# Fitting a nanobody to the RelE toxin

How can a binder satisfy a surface that mixes backbone hydrogen-bonding groups, hydrophobic side chains and charges of both signs? That is the problem posed by this site on RelE, a bacterial addiction module toxin.

Target sequence: MTYELAFDRRALKEWQKLGHTIREQFKKKLAERLENPRVPAARLHGHADRYKIKLRASGYRLVYQVIDEKVVLLVIAVGRRESSEVYQIADLR

Starting nanobody: QLQLVESGGGLVQAGGSLRLSCTASGFTGDMGWFRQGPGKEREFVASILGDGGSAYYADSVKGRFTISRDNAKNTLYLQMNSLKSEDTAVYYCAASLNEDYYYSGSRRGYNYWGKGTRVTVSS

Computed backbone of the complex, before any changes:
Amino acid sequence: MTYELAFDRRALKEWQKLGHTIREQFKKKLAERLENPRVPAARLHGHADRYKIKLRASGYRLVYQVIDEKVVLLVIAVGRRESSEVYQIADLR
Amino acid sequence: QLQLVESGGGLVQAGGSLRLSCTASGFTGDMGWFRQGPGKEREFVASILGDGGSAYYADSVKGRFTISRDNAKNTLYLQMNSLKSEDTAVYYCAASLNEDYYYSGSRRGYNYWGKGTRVTVSS
Repeated sequence: MTYELAFDRRALKEWQKLGHTIREQFKKKLAERLENPRVPAARLHGHADRYKIKLRASGYRLVYQVIDEKVVLLVIAVGRRESSEVYQIADLR
Repeated sequence: QLQLVESGGGLVQAGGSLRLSCTASGFTGDMGWFRQGPGKEREFVASILGDGGSAYYADSVKGRFTISRDNAKNTLYLQMNSLKSEDTAVYYCAASLNEDYYYSGSRRGYNYWGKGTRVTVSS
């Protein structure tokens, strides 16, 4: 079952600020997650339905939520891990 | 109930330009353009968000098409430049109720649809 990609409007703004290379790397990983969104090793602690995607070389992180009843993978936040802000920002959303 | 009325379609030669219009009485949410070519499924063309006017485009039209809206006239526009034969389609105006989410490139986020206006690009 292929999920559809959606964005929190604040995450969409963060997504648009990404450089081309980083955005393309995330697109590739998101395509895989849209086919199988619940990856146990990627689940955020304390969240039943939130998961992360890491771009190890660049230090970028993306947080998404799985909404099964809508068959949607919702991007909650995206940014660099070095600030730790992406997870803090996602928790506020 | 929201009614969407497209106009401005027609026959145009390749390389030409055309501007589509869509009236949407009193609507301030997200709007977009989709198109359906012969034997194809309806595909995303462009969208403009209600909350700041951010615009998004399918890769096939980036740099050639411009979406805009005039809220005072309740009108959505699609300026189509450098038209190609593959742009031949029925073009549909679409509107989304004020949702917190943006569905990337998907018809799914749109609740209201116009009847369409035909664009034919001849070589």

All structures and binding outcomes here come from computed models of the complex, not from measurements. Numbering runs sequentially along each chain, without an antibody scheme. Every mutation is in the binder, and each design is built from and compared with the reference, the best design so far.

## The binder loops along the target's strand

Problem: What do aspartate 30 to arginine, glutamate 99 to glycine and aspartate 100 to tyrosine do to binding?

Solution: They greatly impair predicted binding. In the reference, binder Asp30 forms a salt bridge with target Arg9, which also hydrogen-bonds to the backbone of binder Glu99. The design has no reliable pose, but removing three acids and adding a positive charge near an arginine is plausibly unfavorable.

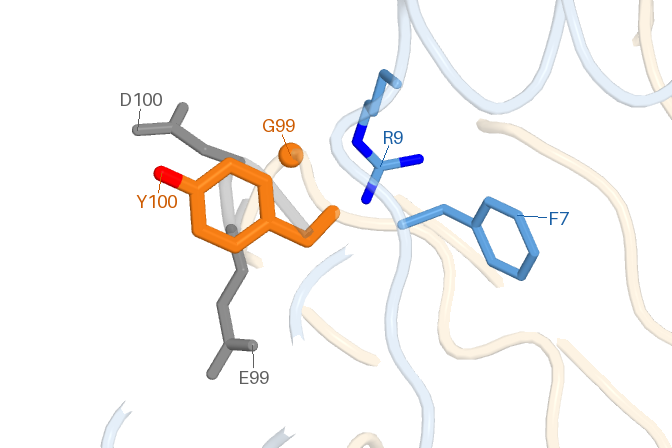
Aspartate 100 to tyrosine and glutamate 99 to glycine are overlaid on the reference pose, with old side chains gray, new ones orange and target Phe7 and Arg9 blue. Only one of the repeated predictions is pictured each time, with dashes for its possible hydrogen bonds; the discussion ignores those that don't recur across predictions.

Problem: Do glutamate 99 to tryptophan, tyrosine 101 to glutamine and serine 104 to valine make the binder less effective?

Solution: Yes, it is predicted to be less effective. Binder Tyr101 originally rests against target Ile67 and Leu74, a hydrophobic patch that glutamine may suit poorly. The new complex is too uncertain to confirm this.

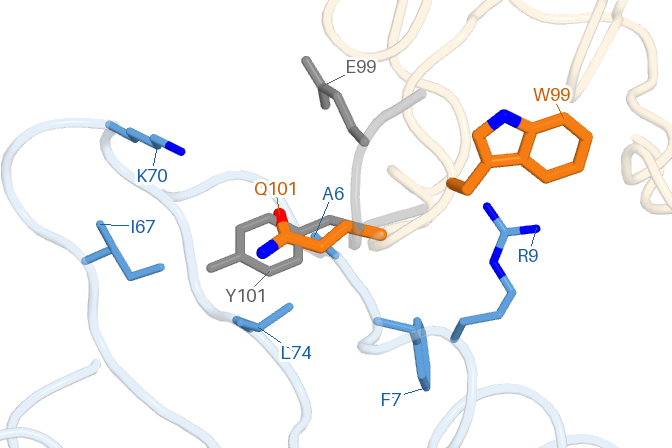
Tyrosine 101 to glutamine and glutamate 99 to tryptophan appear with target Arg9, Ile67 and Leu74.

Problem: True or false: glycine 52 to leucine, serine 96 to aspartate and arginine 108 to glycine weaken binding.

Solution: True; predicted binding is far weaker, with no dependable pose. Of the original residues, only Arg108 steadily engages the target, pairing with its Glu4 and hydrogen-bonding to its Lys70 backbone. Glycine cannot replace that side chain, though the other mutations may also distort the loops.

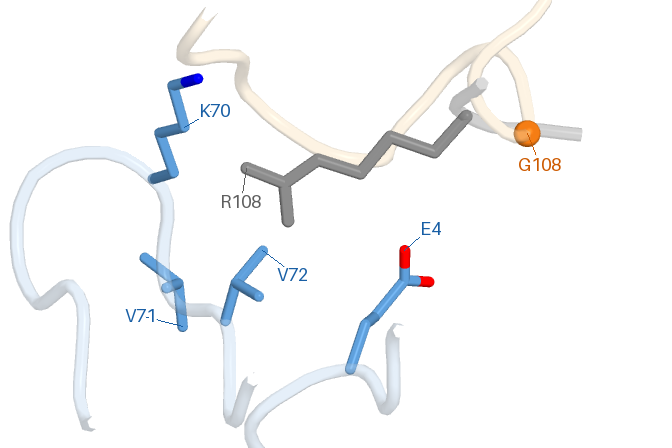
Arginine 108 to glycine is overlaid on the reference pose beside target Glu4 and Lys70.

Problem: How do tyrosine 56 to serine, glutamate 99 to tyrosine and aspartate 100 to tryptophan affect binding?

Solution: They sharply impair modelled binding. The binder gives up a ring that lies against target Leu12 and Gln16, and trades two acids near target Arg9 for bulky aromatics. Either could matter, but the design cannot be placed reliably.

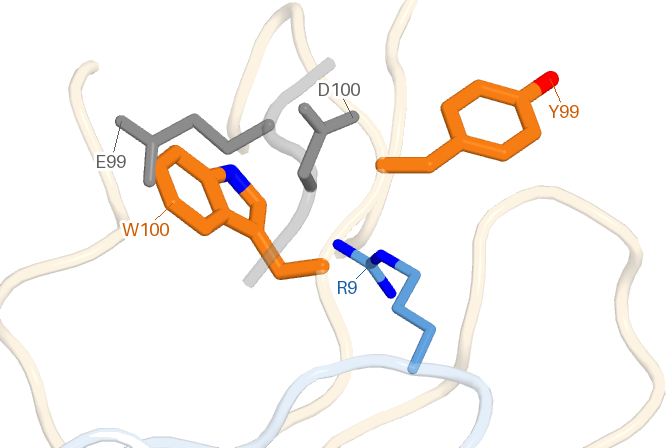
Aspartate 100 to tryptophan and glutamate 99 to tyrosine are overlaid on the reference pose near target Arg9.

Problem: Do aspartate 30 to asparagine, tyrosine 102 to phenylalanine and arginine 108 to phenylalanine leave the binder less effective?

Solution: Yes, far less effective in the prediction. Its pose is unresolved, but removing the charged partners of both target Arg9 and Glu4 is a plausible cause.

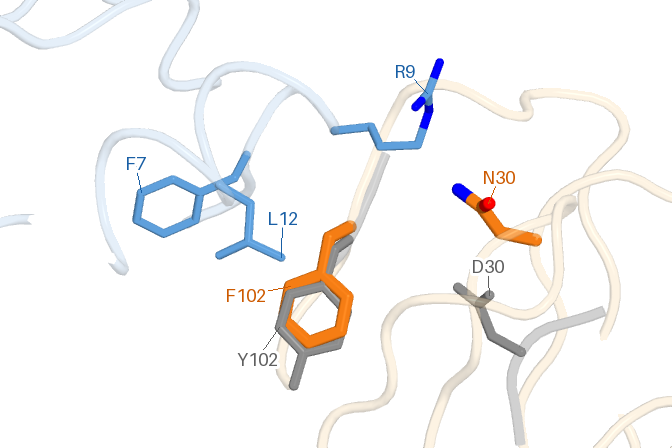
Tyrosine 102 to phenylalanine and aspartate 30 to asparagine appear with target Phe7, Arg9 and Leu12.

## The strand edge and its neighbors

Problem: True or false: with serine 104 to methionine, the design no longer binds as well as the reference.

Solution: False; it is predicted to bind far better and becomes the reference. Both residues pair backbone to backbone with target Leu5 and touch target Phe7. The partners stay the same, so the gain may come from methionine's longer, flexible, nonpolar chain covering this hydrophobic surface more fully.

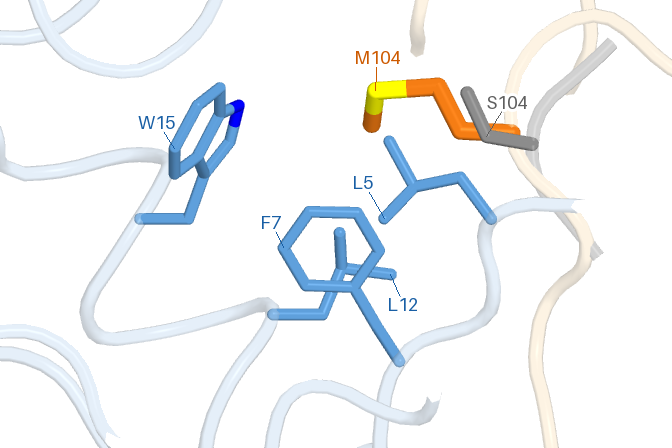
Serine 104 to methionine is shown with target Leu5, Phe7, Leu12 and Trp15.

Problem: What does serine 106 to glycine do to binding?

Solution: It greatly impairs computed binding. Binder Ser106 hydrogen-bonds to target Glu4, which glycine only grazes. The lost bond or a looser loop may be responsible, despite new contacts between binder Arg108 and target Val71.

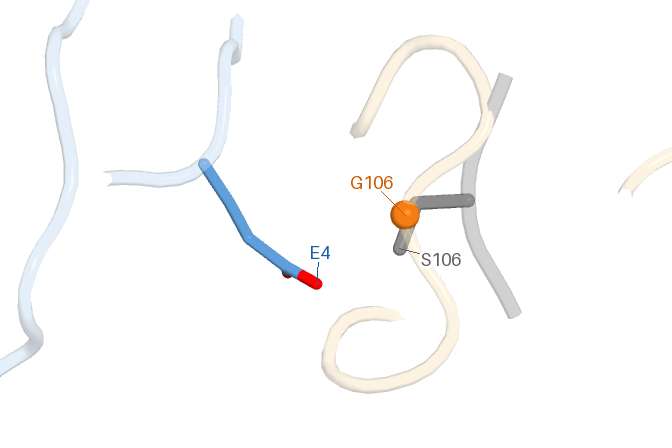
Serine 106 to glycine is shown beside target Glu4.

Problem: Do leucine 49 to threonine, leucine 97 to alanine and serine 106 to glycine render the binder less effective?

Solution: Yes, it is expected to be less effective. Binder Thr49 hardly reaches target Leu12, where leucine packs, and position 97 has no steady contact either way. The serine's bond to target Glu4 disappears again, although a new one from the backbone of binder Arg107 may soften the loss.

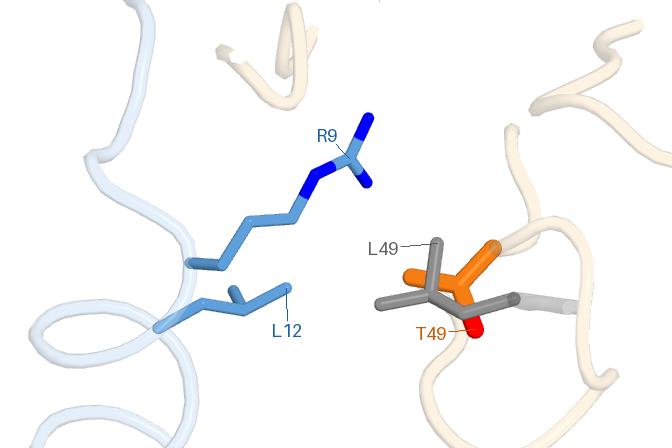
Leucine 49 to threonine appears with target Arg9 and Leu12.

Problem: True or false: glutamate 99 to threonine, tyrosine 102 to valine and methionine 104 to phenylalanine weaken binding.

Solution: True; predicted binding falls steeply. Binder positions 99 and 102 keep their backbone bonds. Binder Phe104 touches target Phe7 and Leu12 but loses the backbone bond to target Leu5, suggesting that the rigid ring disturbs strand pairing.

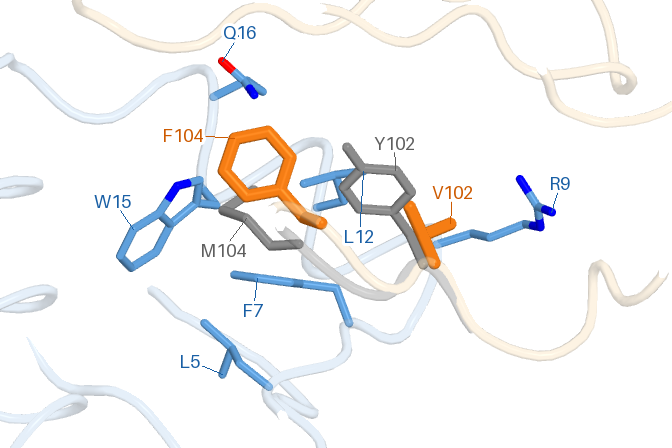
Tyrosine 102 to valine and methionine 104 to phenylalanine appear with target Leu5, Phe7 and Leu12.

Problem: How do leucine 49 to tyrosine, tyrosine 101 to methionine and tyrosine 103 to arginine affect binding?

Solution: They severely impair predicted binding. The original residues cover nonpolar target residues Leu12, Ile67, Leu74 and Ala6. Reshaping that packing while adding a charge may spoil the fit, though no trustworthy pose shows how.

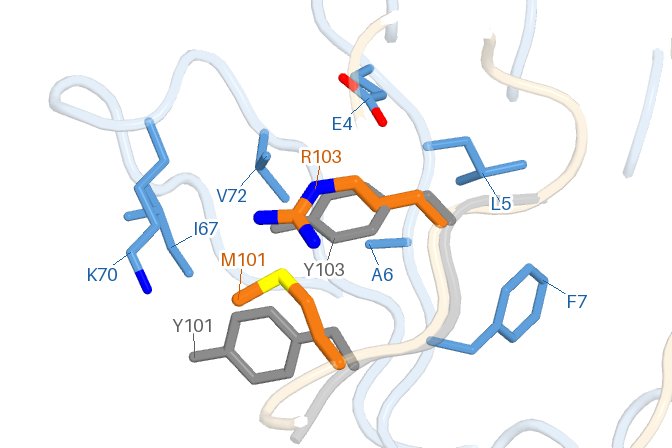
Tyrosine 101 to methionine and tyrosine 103 to arginine appear with target Ala6, Ile67 and Val72.

Problem: Does methionine 104 to leucine make the binder less effective?

Solution: Yes, modelled binding is weaker. Leucine keeps the backbone bond to target Leu5 and packs against target Leu5 and Phe7, while binder Arg108 loses its packing with target Lys70. These contacts explain little; unbranched methionine may simply fit better.

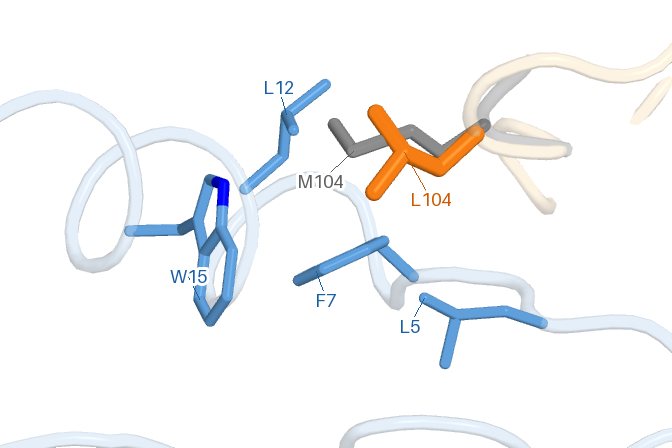
Methionine 104 to leucine is shown with target Leu5, Phe7, Leu12 and Trp15.

## The helix and the sheet face

Problem: True or false: with serine 54 to tyrosine, tyrosine 101 to tryptophan and serine 106 to glycine, binding falls below the reference.

Solution: False; predicted binding improves, and all three mutations carry forward. Binder Ser54 only brushes target Gln16, whereas tyrosine lies against the target helix at Leu12, Trp15 and Gln16 and hydrogen-bonds to Trp15. Binder Tyr56 loses its helix contacts. Binder Trp101 keeps target Ile67 and Leu74 and adds Ala6 and Lys70. The larger rings probably outweigh the glycine mutation, which is unfavorable alone, but neither earns separate credit.

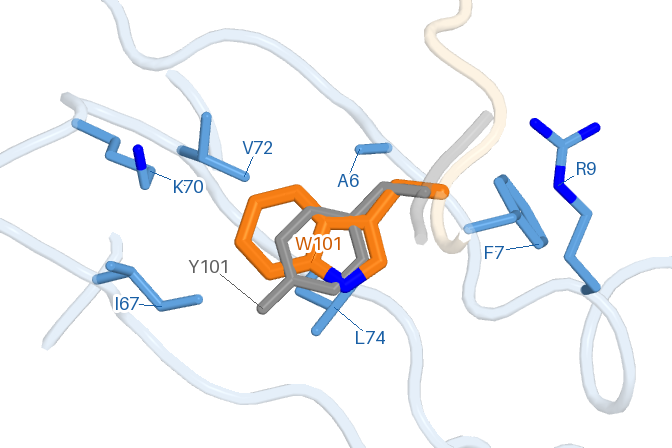
Tyrosine 101 to tryptophan is shown with target Ala6, Ile67, Lys70 and Leu74.

Problem: What do aspartate 30 to glutamine, glycine 53 to serine and arginine 107 to serine do to binding?

Solution: They improve predicted binding, and this design becomes the reference. Binder position 30 releases target Arg9, which instead forms a salt bridge with binder Asp51 and packs with binder Leu49. Position 53 still skims target Gln16, and 107 keeps its backbone bond to target Glu4. The rearrangement may explain the gain, even though binder Tyr54 loses target Trp15.

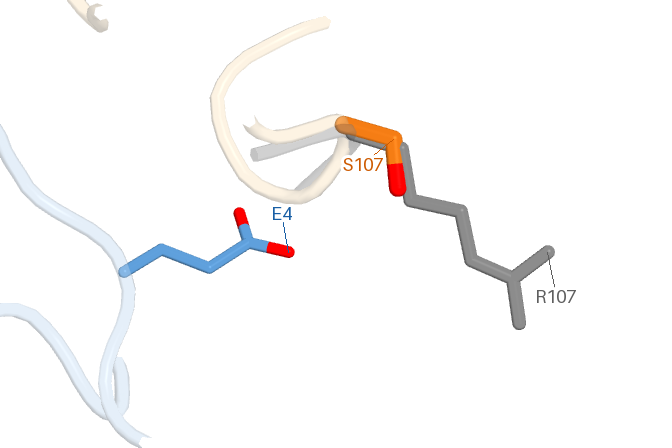
Arginine 107 to serine is shown beside target Glu4.

Problem: Do glutamate 99 to aspartate, tryptophan 101 to leucine and tyrosine 103 to arginine leave the binder less effective?

Solution: Yes, far less effective in the model. Binder Asp99 and Arg103 add salt bridges to target Arg9 and Glu4, respectively. However, position 101 loses target Ile67 and Lys70, and 103 loses target Ala6. Charge pairs apparently cannot repay the missing aromatic packing.

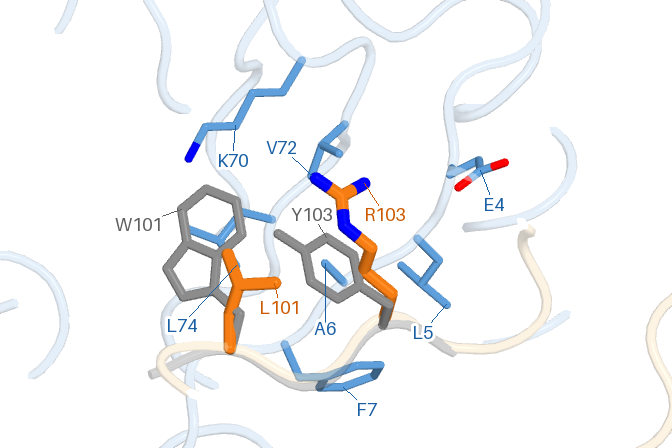
Tryptophan 101 to leucine and tyrosine 103 to arginine appear with target Glu4, Ala6, Lys70 and Leu74.

Problem: True or false: serine 53 to aspartate, tyrosine 54 to phenylalanine and tryptophan 101 to tyrosine weaken binding.

Solution: True; computed binding is much weaker. Binder Phe54 retains target Leu12 and Gln16, while binder Asp53 finds no steady partner. Tyrosine at 101 keeps only target Leu74, so reduced coverage of the sheet is a likely contributor.

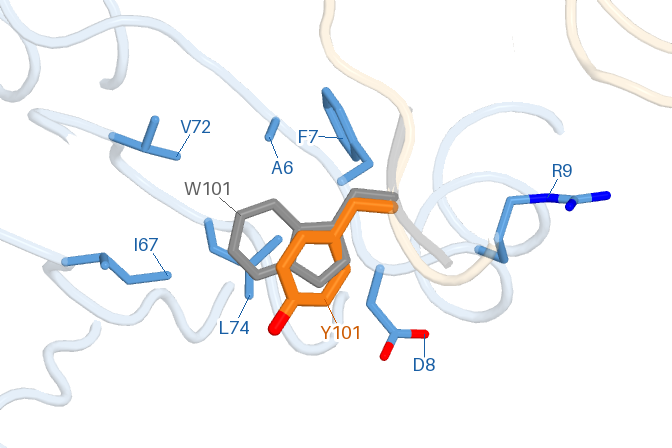
Tryptophan 101 to tyrosine is shown with target Ile67, Val72 and Leu74.

Problem: How do aspartate 100 to glutamine, tyrosine 102 to phenylalanine and methionine 104 to threonine affect binding?

Solution: They impair predicted binding. All three backbone bonds survive, but the shorter threonine no longer packs against target Leu5, and binder Asp51 loses its salt bridge with target Arg9. Both losses may contribute.

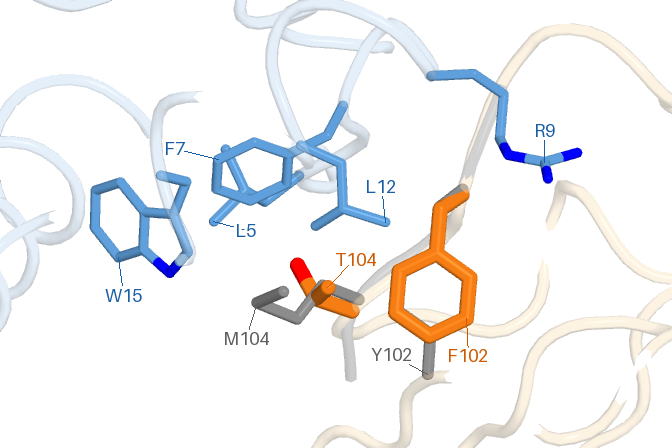
Tyrosine 102 to phenylalanine and methionine 104 to threonine appear with target Leu5, Phe7 and Leu12.

## The whole interface

The best design carries Gln30, Ser53, Tyr54, Trp101, Met104, Gly106 and Ser107. Its interface is confidently modelled, and it is predicted to bind far better than the start.

Final sequence: QLQLVESGGGLVQAGGSLRLSCTASGFTGQMGWFRQGPGKEREFVASILGDGSYAYYADSVKGRFTISRDNAKNTLYLQMNSLKSEDTAVYYCAASLNEDWYYMGGSRGYNYWGKGTRVTVSS

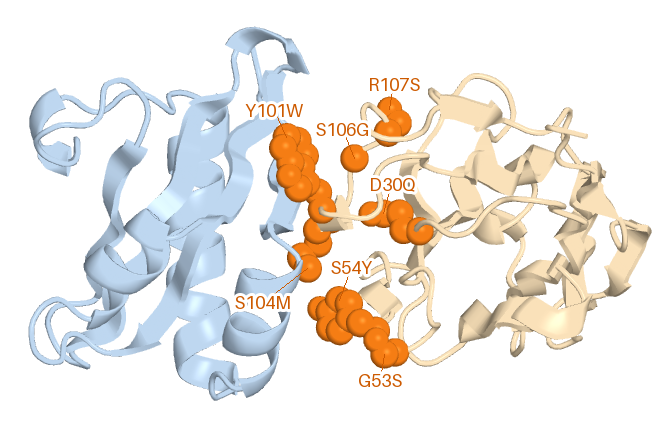
The final complex shows the target in pale blue and the binder in pale orange, with side chains that differ from the start as orange spheres.

The predictions favor a binder loop whose backbone at 100, 102 and 104 pairs with target Arg9, Phe7 and Leu5. Flexible, nonpolar methionine at 104 has the clearest individual support. Combined mutations suggest a broad ring at 101 for target Ile67, Lys70 and Leu74, an aromatic at 103 for target Ala6, and binder Leu49, Tyr54 and Tyr102 around target Leu12.

The favored designs also give target Arg9 an acidic partner, at binder 30 or 51, and pair target Glu4 with binder Arg108. The predictions argue against trading aromatic packing for extra salt bridges, placing branched or rigid side chains at 104, and removing binder Ser106 without compensating contacts.